# Reading a nanobody interface with archaeal uS9, mutation by mutation

A methionine on a helix sits at the centre of this site, with hydrophobic neighbours nearby and charged residues around them. It belongs to archaeal uS9, a protein of the small ribosomal subunit, and the binder is a nanobody. Every structure, gain and loss described here is computed, not measured.

Target sequence: MVIETSGARKTAVARATIREGKGRIRINGVPIEIYQPELAKLKMMEPVMLAGDKISKIDISVNMRGGGVIGQAEAARTAISRALVDFFKDQDLEKTFKEYDRALLVNDVRKKLPKKPGGTGARKKKQKSYR

Starting nanobody: EVQLVESGGGLVQPGRSLTLSCAASGFTVSSYMMGWYRQAPGKQRELVAAINGKVIILADSVKGRFTISRDNAKNSIYLQMNSLRPEDTALYYCARTKRLSSVNDADVWGQGTQVTVSS

Predicted structure:
């Protein structure tokens, strides 16, 4: 069983893939344990630490792009948290994440658009706005 | 009633070892993410190590030298510090960690135990 989830923070986006495994977590190909800078590693490790012993049963691969280093880490921590909840379907784990920080399960919406849409419709336009 | 009490600090020579202990009361350590933090004079408190279940994180500055462990029967956590260096000199705190990524963010702190590494 392979589950894919996502997260976003400002312009950063992350996609997590989770499957049965032995606790290996990689961020853009790098083992999370050696990921730099340390603040980014710590942010992404938060859901991993909260999941505790469950981590030994899965592998997670995260691909991130866009945004800054901290925004990427925030996006990744949301993707990882969603992946863990979806994979284990564990209500106690989901409750633990919500009590710890609701942002683990909910994207930060502040980056939605550079400015509000003009008038109505997402595709007006002319100019060059398109899908 | 929730309380954390550290012990095991002291003055040691570089290259030597110490074991810090943290006894918890009022809650069960196995149900929470627990950590060791340290604060050197004039510096911000920083995470040294954290543990929840079998998952452990160590600060980059102590990897390979420090280990963290938990004894559920004694409701305690430990920090084994090997190959101590003068830069490890700090007041070491046990904590029930609230958030790893926010430095010094915990909901319960111990009083701290001083570790001094000096020739």

Numbering is sequential along each chain, not an antibody scheme. Initially, binder Met33 (CDR1), Asn52, Val55 and Ile57 (CDR2), and Leu100 (CDR3) all lie against that methionine, target Met49. Each design is built on and compared with the reference, the best design so far.

## Leu100Trp

Leu100Trp is predicted to bind far worse than the start. The binder's leucine rests against target Met45, Glu46 and Met49, with a backbone hydrogen bond to target Tyr100. Tryptophan gives no reliable pose, so a shape mismatch is only an inference.

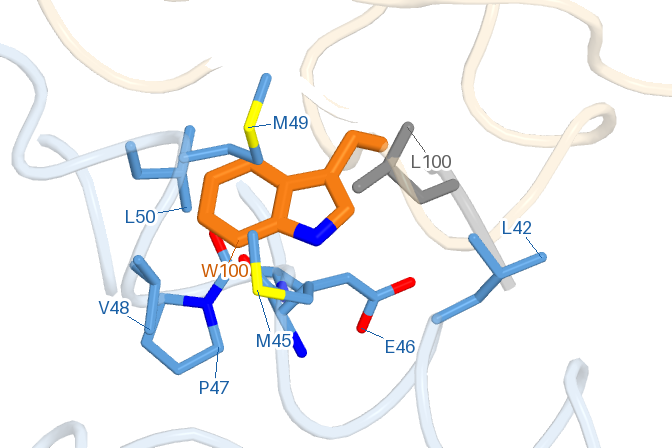
Leu100Trp overlaid on the reference pose, with the old side chain gray, the new one orange, and target residues including Met45, Glu46 and Met49 blue. Dashes in these pictures mark polar contacts in a single prediction; some don't hold up in repeat predictions, and the text doesn't count them.

## Leu100Lys

With Leu100Lys, predicted binding is sharply reduced. The nanobody cannot be placed with confidence. Lysine brings a charge to a position flanked by target methionines, and nearby target Glu46 apparently does not compensate.

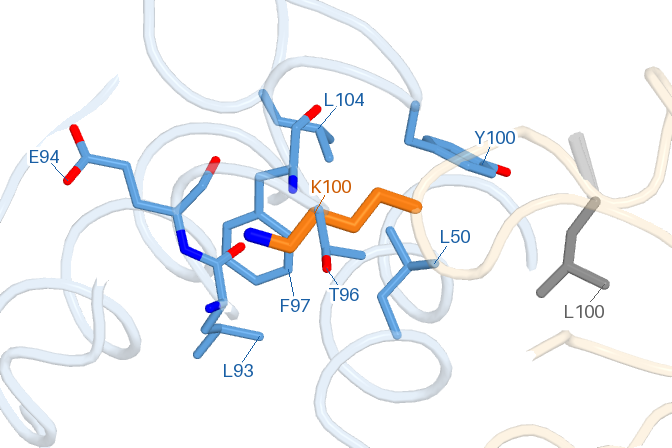
Leu100Lys overlaid on the reference pose, near target Leu50, Phe97 and Tyr100.

## Asn52Trp + Lys98Asp

Asn52Trp + Lys98Asp scores far below the reference. Binder Asn52 hydrogen-bonds to the backbone of target Met49, while Lys98 in CDR3 only grazes target Tyr100. The variant has no dependable pose, and the added bulk cannot be separated from the charge reversal.

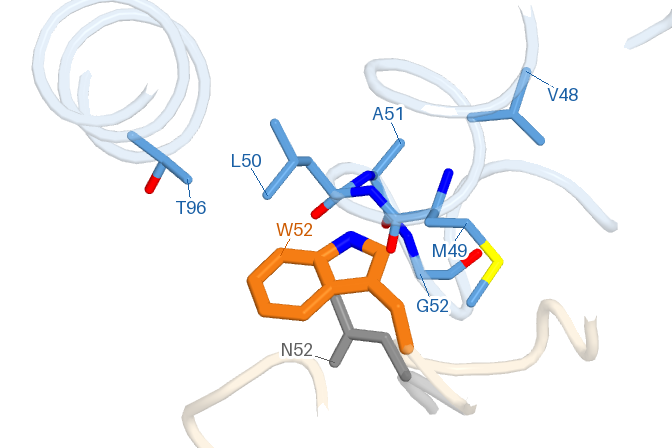
Asn52Trp overlaid on the reference pose, near target Met49, Leu50 and Gly52.

## Ile51Asp

Ile51Asp is predicted to impair binding severely. This CDR2 isoleucine hardly reaches target Met49, yet replacing it leaves no convincing pose. Direct contacts do not explain that; perhaps the hydrophobic side chain supports the loop from within.

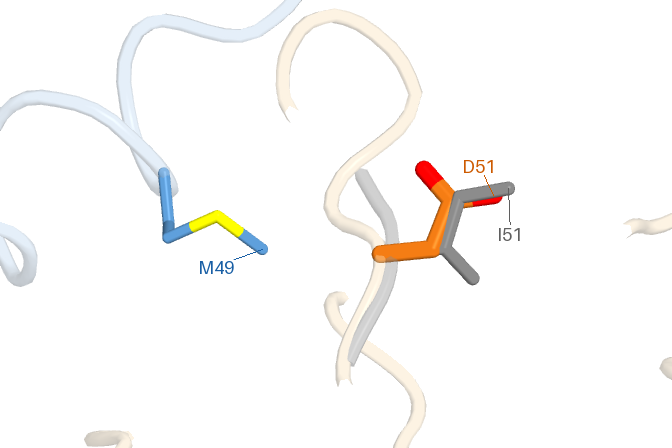
Ile51Asp overlaid on the reference pose, with target Met49.

## Leu100Ser

Leu100Ser is predicted to bind much more weakly. No trustworthy pose emerges. A small, polar serine probably cannot cover target Met45 and Met49 as leucine does.

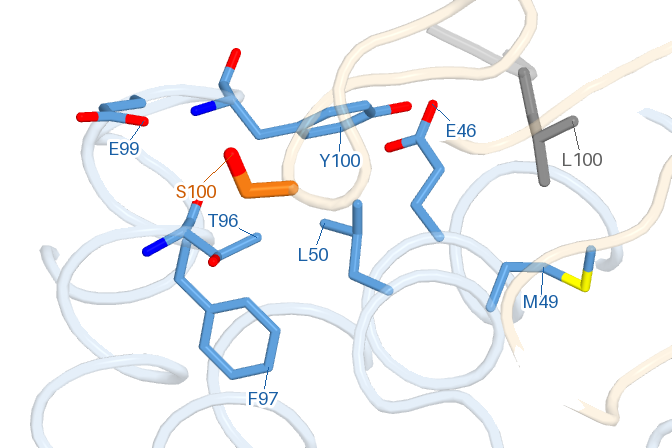
Leu100Ser overlaid on the reference pose, near target Glu46, Met49 and Tyr100.

## Leu100Tyr

Leu100Tyr also scores far below the reference, and its placement is uncertain. Aromatic, charged and small replacements all fare badly, suggesting that this spot suits leucine's combination of size, shape and hydrophobicity.

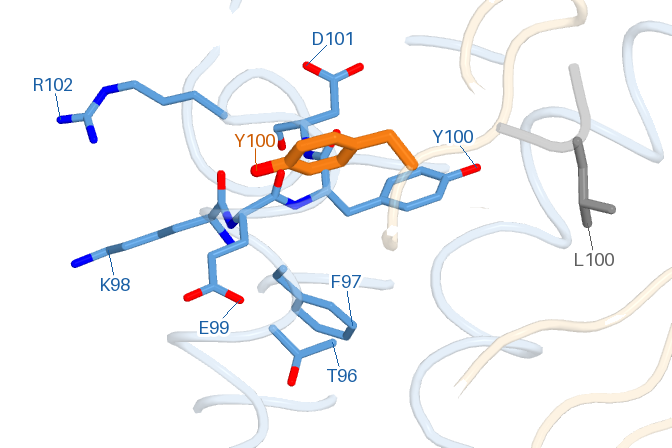
Leu100Tyr overlaid on the reference pose, near target Phe97, Tyr100 and Asp101.

## Asn52Trp + Val55Phe

Predicted binding is greatly reduced by Asn52Trp + Val55Phe. Both original residues touch target Met49, and the valine also meets target Gly52 and Ile55. The rings may crowd this patch, but there is no reliable pose and neither mutation is tested alone.

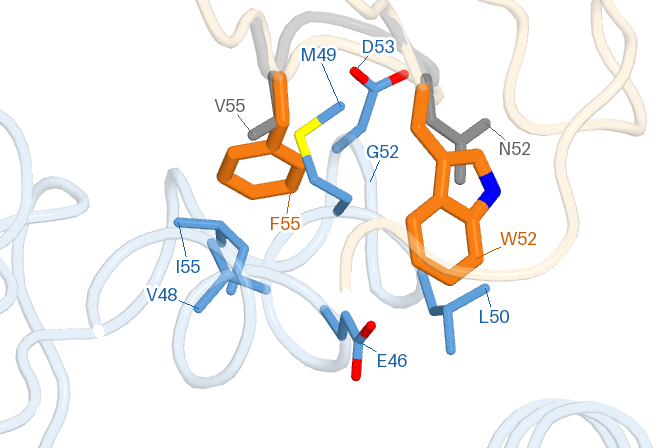
Asn52Trp + Val55Phe overlaid on the reference pose, near target Met49, Gly52 and Ile55.

## Asn52Lys

Asn52Lys is predicted to improve binding and becomes the reference. Lysine gives up the hydrogen bond to the backbone of target Met49 but still lies against that residue, plausibly through its aliphatic stem. The bond therefore looks dispensable, although the contacts do not explain the gain.

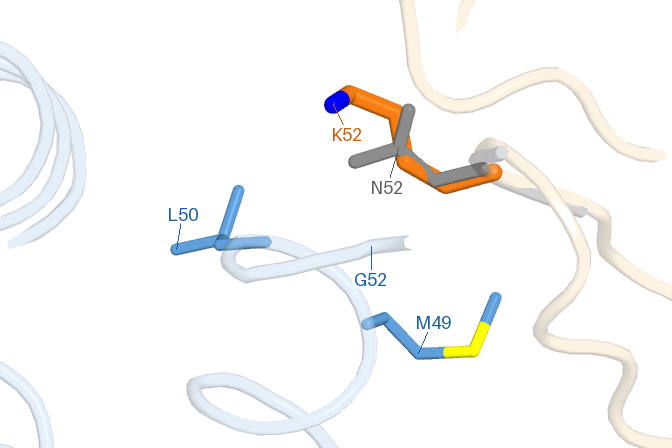
Asn52Lys with target Met49, Leu50 and Gly52.

## Ser102Arg

Adding Ser102Arg gives a design predicted to bind more tightly, and it is carried forward. Neither residue at this CDR3 position holds a steady target contact, so the effect may be indirect. Binder Ile57 now reaches target Lys41, and binder Lys98 gains a backbone hydrogen bond to target Tyr100. Binder Arg99 trades its bond to that tyrosine's backbone for a salt bridge with target Glu46.

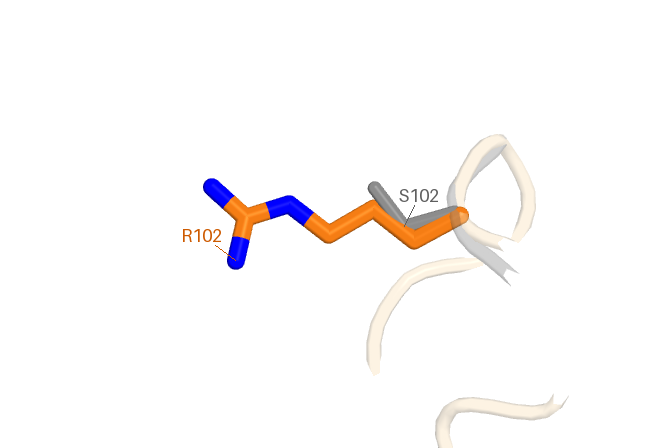
Ser102Arg, with no target residue close enough to draw.

## Leu100Tyr with Lys52 and Arg102 in place

On the updated reference, Leu100Tyr is again predicted to bind far worse. Here the leucine sits against target Leu42, Met45 and Glu46. Tyrosine hydrogen-bonds to the backbone of target Leu42 and Glu46 and touches Met49, but loses target Met45 and leucine's backbone bonds to target Glu46 and Tyr100. The contacts gained with Ser102Arg vanish too, suggesting that the ring displaces the loop.

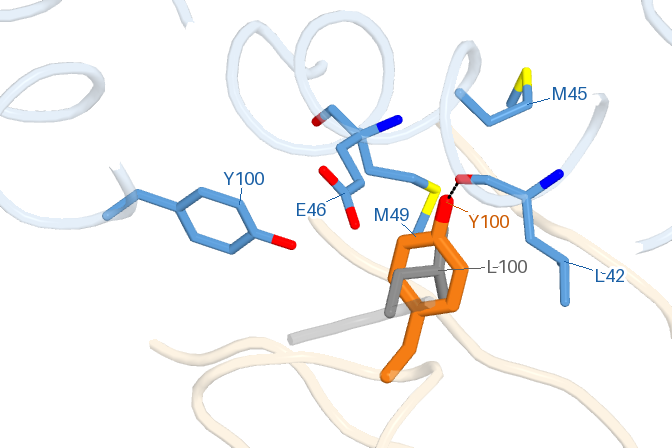
Leu100Tyr with target Leu42, Met45, Glu46, Met49 and Tyr100.

## Val55Ile

Val55Ile scores below the reference. Isoleucine touches the same target residues as valine (Met49, Gly52 and Ile55), so its extra carbon finds no new partner. Elsewhere, binder Arg99 loses its salt bridge to target Glu46, though it also escapes the like charge of target Arg77.

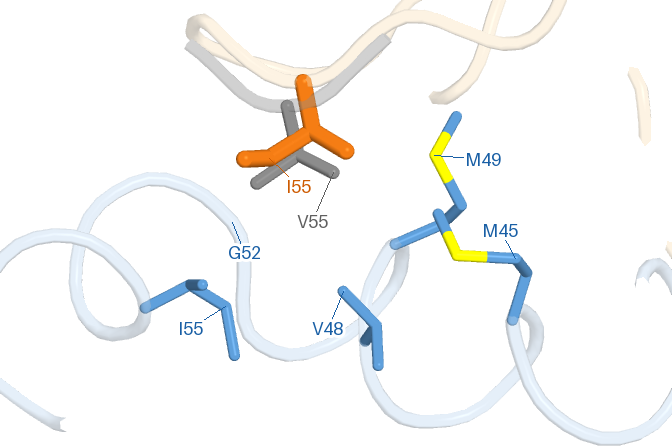
Val55Ile with target Met49, Gly52 and Ile55.

## Val55Asn

Val55Asn is predicted to impair binding. Asparagine hydrogen-bonds to the backbone of target Val48 and Gly52 and stays against Met49, but loses valine's packing with target Gly52 and Ile55. The new polar bonds seem not to repay the lost hydrophobic fit.

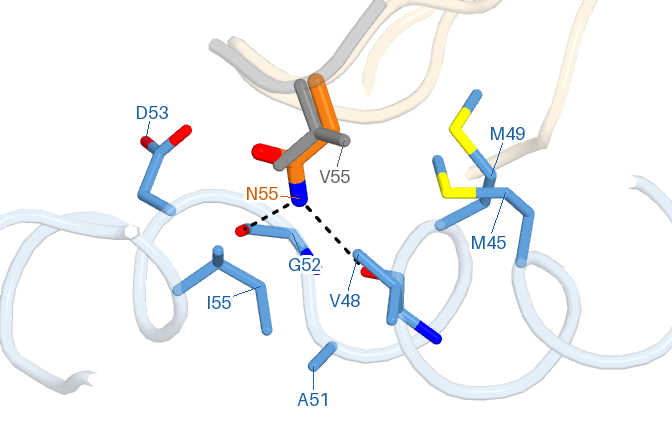
Val55Asn with target Val48, Met49, Gly52 and Ile55.

## Gly53Arg

With Gly53Arg, predicted binding is strongly reduced. The CDR2 glycine only brushes target Asp53, whereas arginine lies against target Gly52 and Asp53. However, binder Met33 loses target Leu50, binder Asp60 stops packing against target Glu38, and the Arg99 bridge to target Glu46 breaks. Glycine may permit a turn that keeps the wider interface seated.

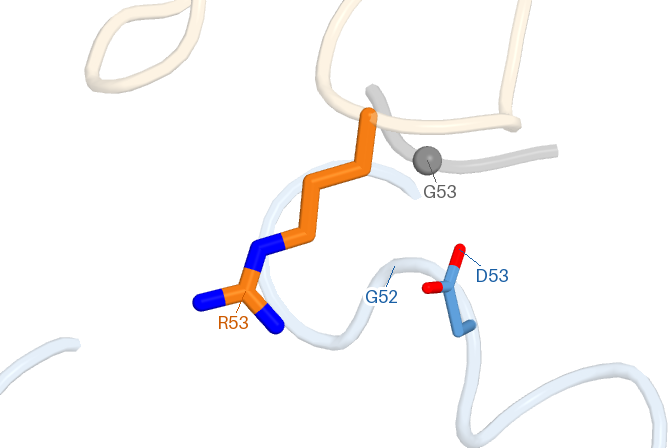
Gly53Arg with target Gly52 and Asp53.

## Lys54Thr + Thr97Val

Lys54Thr + Thr97Val is predicted to bind better and becomes the reference. In CDR2, Thr54 keeps the backbone hydrogen bond to target Asp53 and adds one from its hydroxyl, a good partner for a carboxylate. Position 97 in CDR3 has no steady target contact before or after. Binder Val55 gains target Val48, while binder Arg99 swaps target Glu46 for the backbone of target Tyr100. The hydroxyl bond is a plausible cause, but neither mutation is isolated.

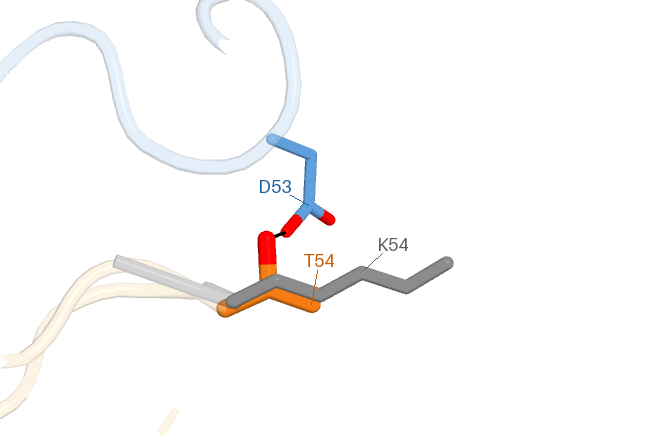
Lys54Thr with target Asp53.

## Ala50Tyr

Ala50Tyr is predicted to bind much more weakly. The CDR2 alanine scarcely touches target Met49. Tyrosine reaches target Leu42, but binder Ser101 loses that same residue and binder Ile57 loses target Lys41. The ring may be wedging into space its neighbours already use.

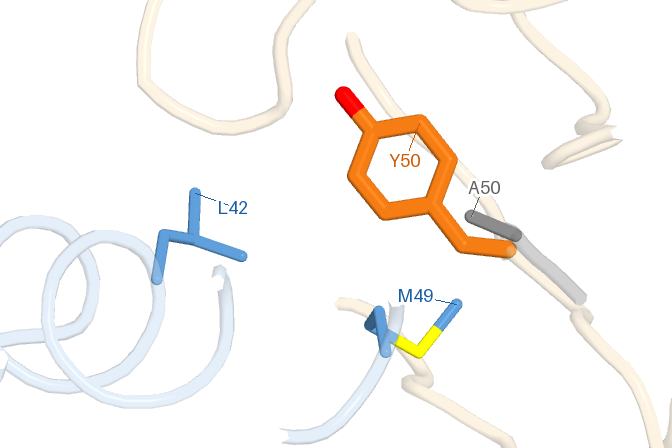
Ala50Tyr with target Leu42 and Met49.

## Ser101Glu

Ser101Glu reduces predicted binding. This CDR3 serine nestles against target Leu42 and Lys43 and hydrogen-bonds to target Glu46 through both backbone and side chain. Glutamate retains only a glancing contact with target Leu42. It cannot donate the hydroxyl's bond and is probably repelled by target Glu46.

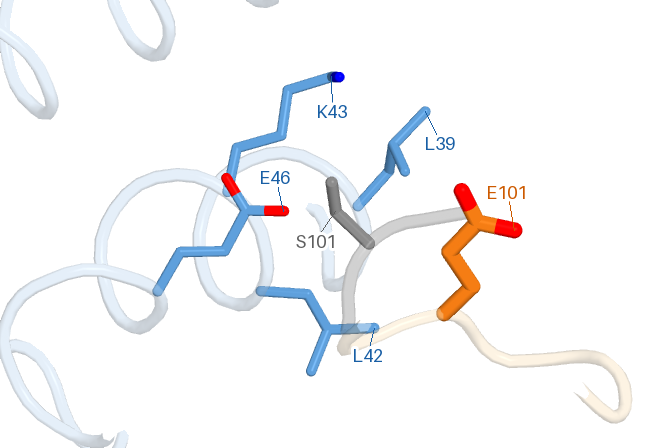
Ser101Glu with target Leu39, Leu42, Lys43 and Glu46.

## Val55Tyr + Arg99Tyr

Val55Tyr + Arg99Tyr scores far below the reference. Binder Tyr55 hydrogen-bonds to target Glu33 and reaches target Met45, but leaves target Gly52. Binder Tyr99 keeps arginine's contacts with target Tyr100 while losing the packing and salt bridge with target Asp101. Either mutation could be responsible.

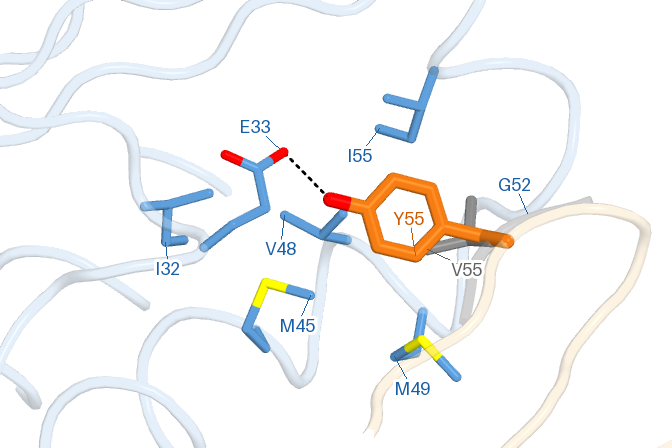
Val55Tyr with target Glu33, Met45, Val48, Met49 and Ile55.

## Ala50Tyr + Val55Gln

Ala50Tyr + Val55Gln is predicted to impair binding greatly. Glutamine keeps valine's packing partners, and the tyrosine only skims target Leu42 and Met49. Binder Ile57 and Asp60 lose packing against target Lys41 and Glu38, respectively. Ala50Tyr alone already carries a large penalty, so glutamine's share is unclear.

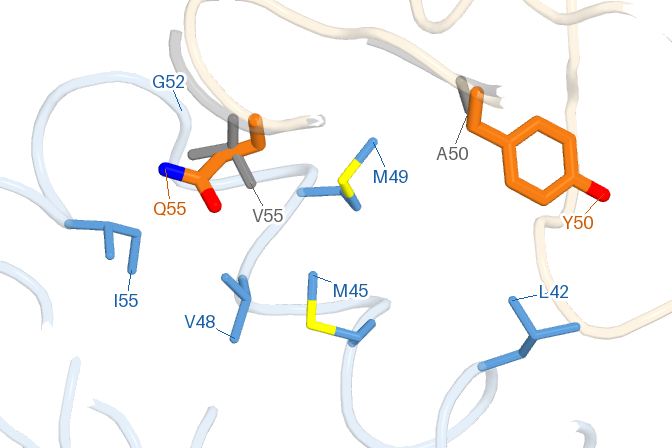
Ala50Tyr + Val55Gln with target Leu42, Val48, Met49, Gly52 and Ile55.

## What this target wants from a binder

The best design is Asn52Lys + Lys54Thr + Thr97Val + Ser102Arg. It has a confidently modelled interface and is predicted to bind far better than the start.

Final nanobody: EVQLVESGGGLVQPGRSLTLSCAASGFTVSSYMMGWYRQAPGKQRELVAAIKGTVIILADSVKGRFTISRDNAKNSIYLQMNSLRPEDTALYYCARVKRLSRVNDADVWGQGTQVTVSS

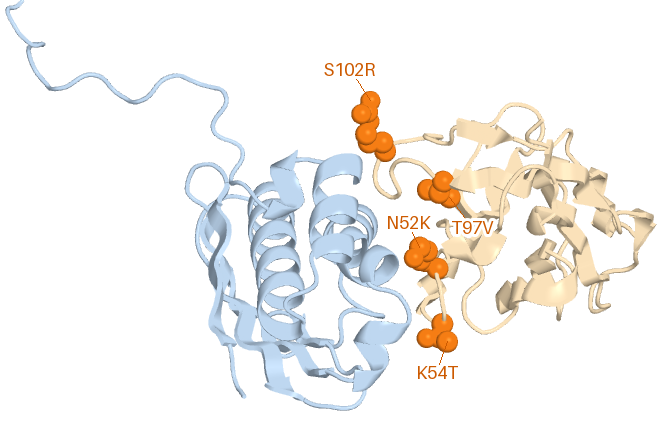
The final complex, with the target pale blue, the binder pale orange, and side chains that differ from the start as orange spheres.

The predictions favor moderately sized hydrophobic side chains over the target's Leu42, Met45 and Met49 patch. Binder Leu100 and Val55 outscore every replacement tried, and Met33, Ile57 and Lys52 complete the cover.

Around that patch, they favor short hydrogen-bond donors facing acids: binder Ser101 at target Glu46 and, with Val97 alongside, binder Thr54 at target Asp53. Binder Arg99 pairs with target Asp101, and binder Arg102 is preferred despite having no steady contact. Framework Asp60 bridges to target Lys41 and framework Lys63 bonds to the backbone of target Glu33, though neither is varied.

The predictions argue against aromatics at binder positions 50 and 100, acids at 51 and 101, larger or polar residues at 55, and arginine in place of Gly53. Several poorly scoring mutations add local contacts while others disappear, so judge each side chain by what happens across the whole interface.